Mutating an antibody Fv against a HigA family antidote protein

The target was a HigA family addiction module antidote protein from Candidatus Tokpelaia sp., possibly a single domain of it.

Target sequence: MARRIVPNYHPGEVLQARYLFPAGLSAYALARKLHVSPSRIERIIAGRLPVTIDTALRLARFFDMDPHYWLQLQQDFDLSRISISMQTILAEIRPLNYS

Starting heavy (HC) and light (LC) chains, each numbered sequentially: VH: EVQLLESGGGLVQPGGSLRLSCAASGFDSDFPQDMWVRQAPGKGLEWVSSINPGGGKTFYADTVKGRFTISRDNSKNTLYLQMNSLRAEDTAVYYCARYFWVLGRLFGYWGQGTLVTVSS VL: QSALTQPASVSGSPGQSITISCTGTSSDIEENGSVSWYQQHPGKAPKLMIYDVHKRASGVSNRFSGSKSGNTASLTISGLQAEDEADYYCSSQAGFLTWVFGTGTKVTVL

Structure prediction before any mutation:
Amino acid sequence: MARRIVPNYHPGEVLQARYLFPAGLSAYALARKLHVSPSRIERIIAGRLPVTIDTALRLARFFDMDPHYWLQLQQDFDLSRISISMQTILAEIRPLNYS
Amino acid sequence: EVQLLESGGGLVQPGGSLRLSCAASGFDSDFPQDMWVRQAPGKGLEWVSSINPGGGKTFYADTVKGRFTISRDNSKNTLYLQMNSLRAEDTAVYYCARYFWVLGRLFGYWGQGTLVTVSS
Amino acid sequence: QSALTQPASVSGSPGQSITISCTGTSSDIEENGSVSWYQQHPGKAPKLMIYDVHKRASGVSNRFSGSKSGNTASLTISGLQAEDEADYYCSSQAGFLTWVFGTGTKVTVL
């Protein structure tokens, strides 16, 4: 199953596959438990909305876990996606301790 | 395209054992959720067992706990169901099913089923 | 008893709409909301039609729609066609990595 290289998944894919599906929770049910709109959860699962600090805190409370788990997933996803688009610009920036 | 193919069904006496296999092809998901579902002749669907992608978490219907063991071999992309202490009420077509998510969309695939008959 | 309750049969004429009910406990239907619907033609494996109450699986006609209210989920088939004649099962996750199926409904197209 883990035959392919594991990409930096959007946190919404991790939420769906590892947390919601095993528990039998729909996006609607999760939204009700988190006291947020269903649209917010549906867009996160579809990879169309980031997990914000607000959402990370709600998820961490509900799943009884460290909110940094969700924030780190979001950060890793954003870094992998954005760093590729910024390669040329970043190559033009010299490190401060250039010596 | 995902394809699932069950095998290992057949006729067995009460108290006997069988091992079902489900060979999967065409997958590229890192998070498949696999299960066995059975259907007795002329009856409805009954969930039997589930297993997580890594194979370390397994779950069973009360009717089969202690007698059936689900497992998977990810190197062969194959799901198994070891059935021990078989009873007449275990007679059914056994389906394997695989579910995975891509960006909020669920994909669910089922095999054609394999018949297990438990009869003296 | 953990099976979800469905009517044994439902019938309709071509072009009509029909609705199949699926009733369970609050934990089966209302609270979790992860209700799915399957179509099964004679001698064939079940096919996923609807998941998460109202979302259509890939390749499924928009004539199929799902909804729920309280402890009852519903599948509606509009524009009924001969090929819709099949058995239909609802399903829910009754607990962590555990599933329950409905009793099944035979749909007849008159």

Binding was never measured; every structure and outcome here was computed.

1. HC Trp101→Asn. The tryptophan, in CDR-H3, lay against Gln16, Ala17 and Phe21 on a target helix. The mutation was predicted to be a setback, and the starting design remained the incumbent. The variant could not be placed reliably on the target. A short polar amide probably could not cover the surface that the broad ring had.

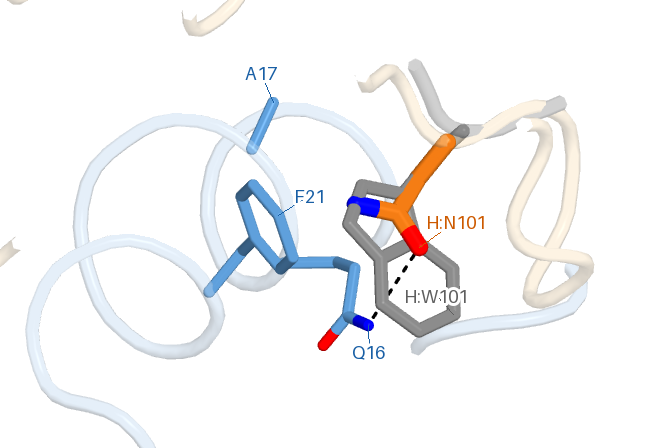
HC Trp101→Asn beside target Gln16, Ala17 and Phe21, with the old side chain gray, the new one orange and target residues blue. In every panel, a dashed line is a polar contact in that particular model; only those that persist from model to model count as bonds in the text.

2. LC His54→Ser. This CDR-L2 histidine had no consistent contact with the target. The mutation left predicted binding about as it was and was not kept. Serine made no lasting contact either, so the position seemed to contribute little.

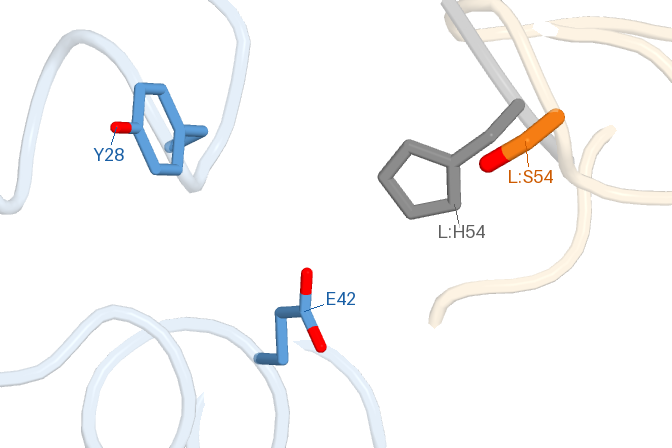
LC His54→Ser near target Tyr28 and Glu42.

3. HC Leu103→Val. The CDR-H3 leucine rested on target Glu13 and Ala46 and formed a backbone hydrogen bond to Glu13. The predicted call was reduced binding, and leucine stayed. No dependable binding mode emerged. Valine is shorter and branches next to the backbone, so it may have fallen short of the target or strained the loop.

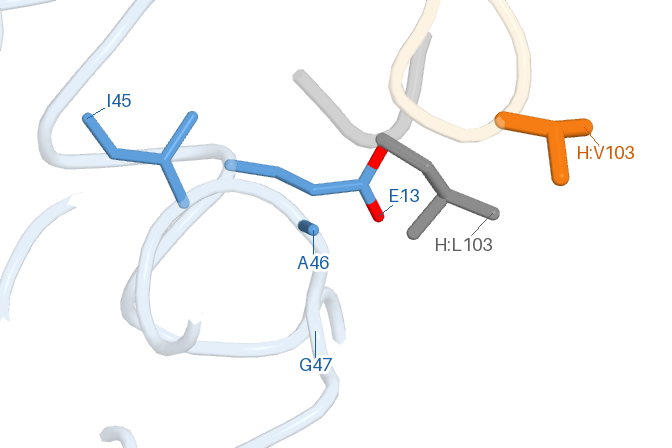
HC Leu103→Val, overlaid on the earlier pose, with target Glu13, Ile45 and Ala46.

4. HC Phe31→His. In CDR-H1, the phenylalanine touched target Tyr9, Ala17 and Arg18. After the mutation, the binder was expected to bind about as before, and the incumbent stood. Histidine kept those partners, reached target Val14 and hydrogen-bonded to Arg18. HC Asp30 and Pro53 also engaged Arg18, while HC Leu103 stopped resting on target Glu13. One flat ring apparently substituted for another, with gains and losses balancing.

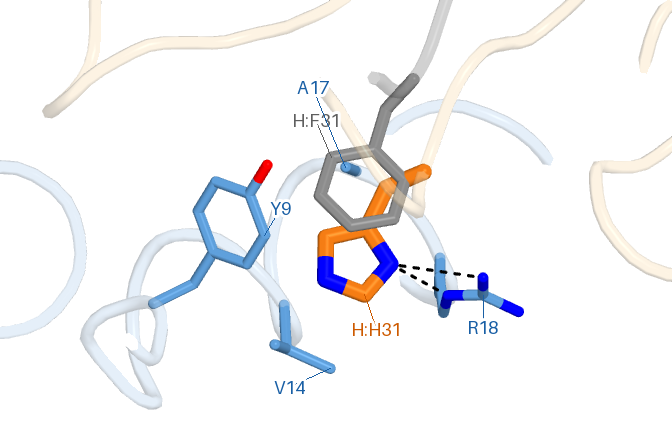
HC Phe31→His among target Tyr9, Val14, Ala17 and Arg18.

5. HC Gly55→Glu. This CDR-H2 glycine made no regular target contact. For the binder carrying the mutation, predicted association was favored over the incumbent, which it replaced. Glutamate also stayed clear of the target, though HC Leu106 now met target Phe21. Any benefit was probably indirect, perhaps through loop shape or charge; the contacts did not settle it.

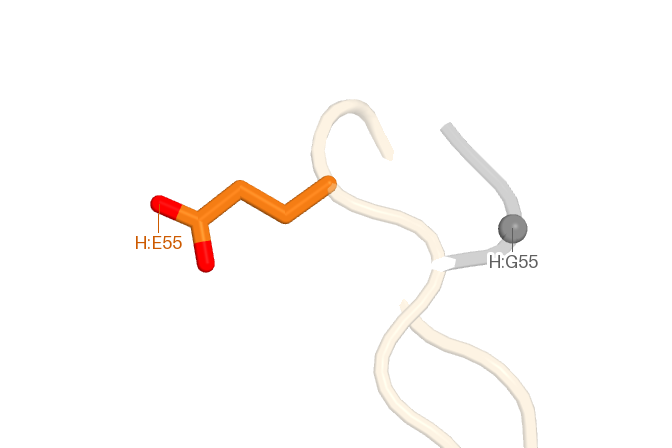
HC Gly55→Glu, with the old binder overlaid on the new pose and no target residue close enough to draw.

6. HC Asp30→Pro, Leu103→Ile and Gly104→Ser. Asp30 leaned on and hydrogen-bonded to target Tyr9, Leu103 engaged target Glu13 and Ala46, and Gly104 shared a backbone hydrogen bond with target Ile45. The combination was predicted to be a large setback and was discarded. The complex had no trustworthy arrangement. Proline lacks aspartate's polar group, isoleucine branches like the earlier valine, and serine restricts a backbone that glycine leaves flexible, but blame could not be assigned.

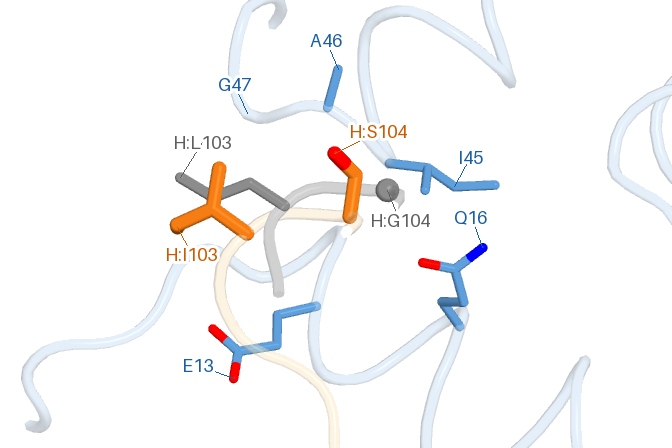
HC Leu103→Ile and Gly104→Ser near target Glu13, Ile45 and Ala46.

7. LC Gln93→Asn. The CDR-L3 glutamine hydrogen-bonded to the target backbone at Phe21, Pro22 and Gly24, and lay against Gly24. The mutation weakened predicted binding and was dropped. Asparagine still touched Gly24 but kept only the bond to Phe21, and LC Phe96 lost target Pro22. New contacts from HC Phe31 and Trp101 did not compensate. One methylene shorter, the amide probably lacked the reach.

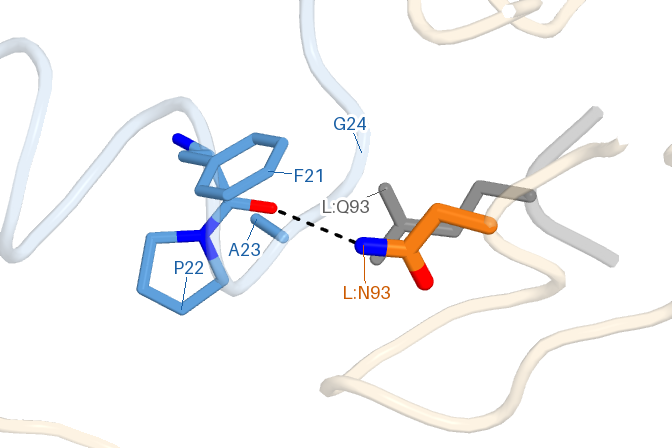
LC Gln93→Asn beside target Phe21, Pro22 and Gly24.

8. HC Gly56→Leu. This CDR-H2 glycine had no persistent partner on the target. The predicted call was essentially no effect on binding, so glycine stayed. Leucine found no partner either, and its added hydrophobic surface presumably had nothing to bury against.

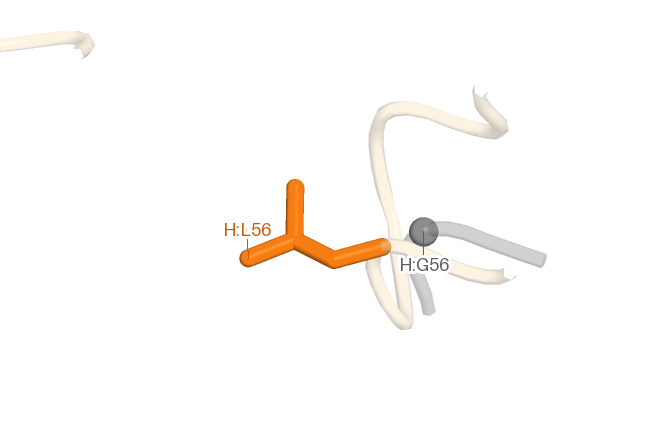
HC Gly56→Leu, with no target residue near enough to show.

9. LC Phe96→Leu. The CDR-L3 phenylalanine covered target Pro22 and Ala23 at the end of a helix. After the mutation, the binder was predicted to bind more loosely, and the incumbent was retained. Leucine held Ala23 but lost Pro22. Aromatic faces stack well on proline rings, which may be why hydrophobicity alone was insufficient.

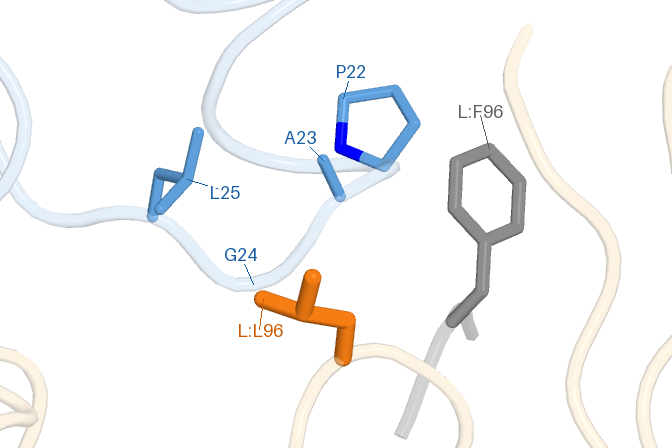
LC Phe96→Leu next to target Pro22 and Ala23.

10. HC Tyr99→Phe, HC Trp101→Tyr and LC Gly33→Asp. In CDR-H3, Tyr99 touched target Phe21, and Trp101 touched target Gln16 and Phe21. Gly33, in CDR-L1, only grazed target Gly24 and Ser26. Predicted association was favored for this variant, which became the incumbent. Both new rings kept their predecessors' partners, and Asp33 settled against Ser26 with a hydrogen bond, while LC Gln93 lost its bond to Gly24. Preserved aromatic packing plus a new polar contact plausibly helped, but no mutation could be credited alone.

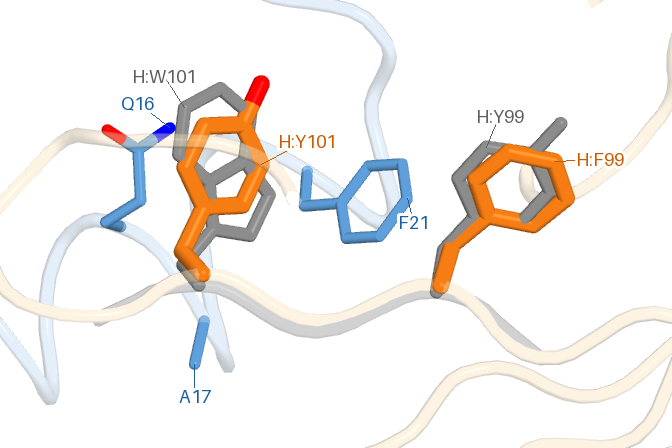
HC Trp101→Tyr and Tyr99→Phe with target Gln16, Ala17 and Phe21.

11. HC Phe31→Leu. The ring still sat against target Tyr9, Ala17 and Arg18. The mutation was likely a setback and was not adopted. Leucine kept the same partners, and neighboring CDR-H1 residues gained polar contacts, including a salt bridge from HC Asp30 to Arg18. However, Asp30 no longer rested on Tyr9, and HC Leu103 lost its backbone bond to target Glu13. Since histidine had been tolerated, a flat ring seemed to matter more than hydrophobicity.

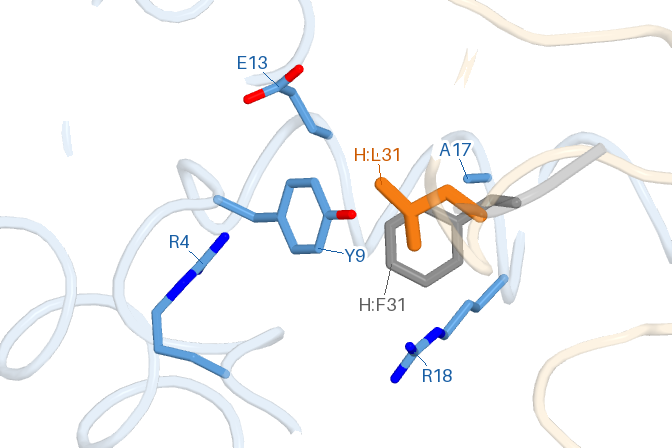
HC Phe31→Leu among target Tyr9, Glu13, Ala17 and Arg18.

12. HC Leu106→Ile. This CDR-H3 leucine had touched target Phe21 since step 5. The mutation weakened modelled binding, and leucine was retained. Isoleucine had no stable target contact, although LC Gln93 regained its bond to target Gly24. Moving the branch toward the backbone probably withdrew bulk from Phe21.

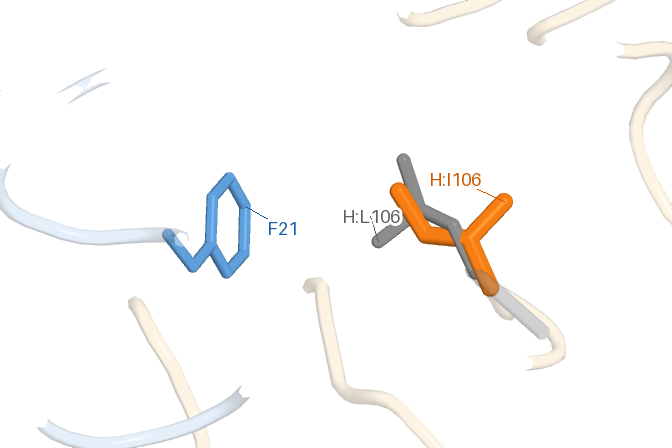
HC Leu106→Ile beside target Phe21.

13. HC Phe31→Leu, HC Pro53→Ala and LC Phe96→Lys. Phe31 contacted target Tyr9, Ala17 and Arg18, Pro53 in CDR-H2 had no regular partner, and Phe96 covered target Pro22 and Ala23. The predicted call was reduced binding, and none was kept. Leu31 retained its partners, Ala53 brushed Ala17 and Lys96 only skimmed Pro22. LC Leu97 lost its backbone hydrogen bond to Pro22. The result fitted the earlier cost of replacing either ring with leucine, though individual shares were unresolved.

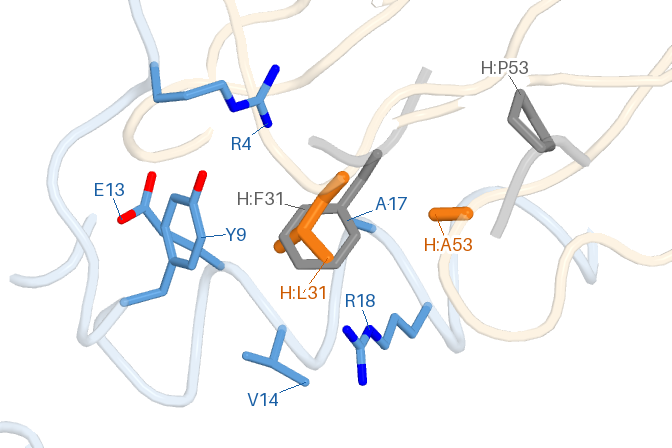
HC Phe31→Leu and Pro53→Ala near target Tyr9, Ala17 and Arg18.

14. LC Asp33→Arg. The aspartate touched and hydrogen-bonded to Ser26 in a target loop. After the mutation, the binder was predicted to bind about as before, so aspartate stayed. Arginine merely brushed target Ala23 and Gly24, and LC Ser34 lost its bond to the Gly24 backbone. Meanwhile, HC Glu55 formed a salt bridge with target Arg18, and LC Asn32 reached target Ala29. These shifts may have cancelled; the Ser26 bond appeared dispensable.

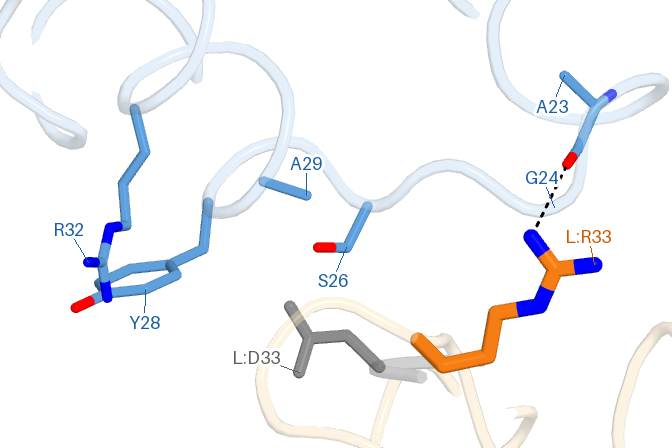
LC Asp33→Arg near target Ala23, Gly24 and Ser26.

15. HC Gln33→Val. This CDR-H1 glutamine lay against target Phe21. With the mutation, predicted association was favored, and the variant took over as incumbent. Valine kept the same contact and added none. A compact nonpolar group probably suited the phenyl ring better than an amide, which is costly to shield from water.

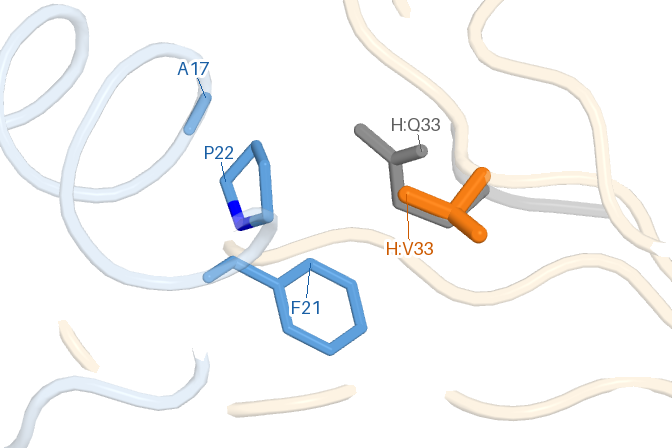
HC Gln33→Val with target Ala17, Phe21 and Pro22.

16. HC Gly56→Leu, LC Gln93→Asn and LC Gly95→Glu. Gly56 stood clear of the target, Gln93 bonded to the backbone of target Phe21 and Pro22 and touched Gly24, and Gly95 in CDR-L3 grazed Pro22. The set was likely a major setback and was rejected. The binder shifted: Asn93 only brushed Gly24, Leu56 and Glu95 had no lasting contact, and HC Asp30 and Phe31 lost target Tyr9. HC Pro53 and Tyr101 picked up target Pro22 and Ala17, respectively. Earlier steps implicated Asn93 more than Leu56, but Glu95 was never tested alone.

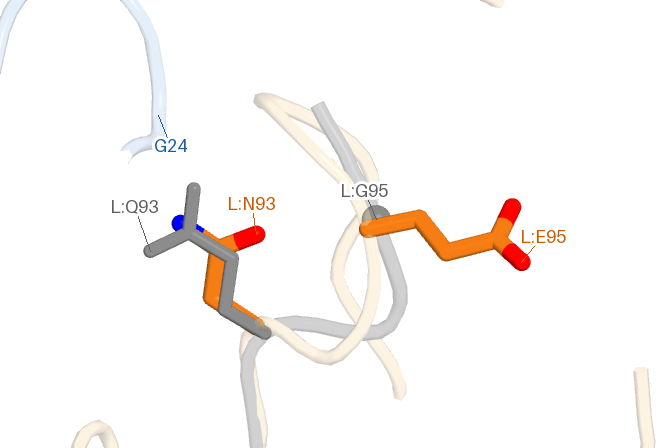
LC Gln93→Asn and Gly95→Glu near target Gly24, with the old binder overlaid on the new pose.

The best design came from step 15 and carried HC Gln33→Val, Gly55→Glu, Tyr99→Phe and Trp101→Tyr, plus LC Gly33→Asp. It was predicted to bind far better than the start, with moderate confidence in the modelled interface.

Final sequences: VH: EVQLLESGGGLVQPGGSLRLSCAASGFDSDFPVDMWVRQAPGKGLEWVSSINPGEGKTFYADTVKGRFTISRDNSKNTLYLQMNSLRAEDTAVYYCARFFYVLGRLFGYWGQGTLVTVSS VL: QSALTQPASVSGSPGQSITISCTGTSSDIEENDSVSWYQQHPGKAPKLMIYDVHKRASGVSNRFSGSKSGNTASLTISGLQAEDEADYYCSSQAGFLTWVFGTGTKVTVL

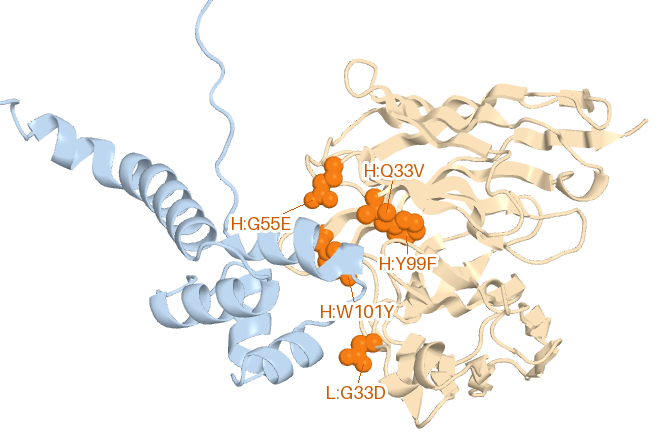
The final complex, with the target pale blue, the binder pale orange and side chains that differ from the start as orange spheres.

The predictions favored surrounding target Phe21 with nonpolar and aromatic side chains: valine at HC 33, rings at HC 99 and 101, leucine at HC 106, and LC Trp99, which was never varied. They also favored a flat ring at HC 31 against target Tyr9, Ala17 and Arg18, phenylalanine at LC 96 over target Pro22, and leucine at HC 103 against target Glu13 and Ala46.

Among polar contacts, they favored glutamine's reach at LC 93 to the target backbone. Hydrogen bonds from HC Asp30 to target Tyr9, HC Gly104 to target Ile45 and LC Leu97 to target Pro22 persisted, as did the salt bridge from LC Lys55 to target Glu42, but none was tested in isolation. Glutamate was preferred to glycine at HC 55 for unclear reasons, while LC 33, LC 54 and HC 56 tolerated the single mutations tried.

The predictions argued against replacing the contact rings with leucine or a small amide, shortening LC Gln93, and putting β-branched residues at HC 103 or 106.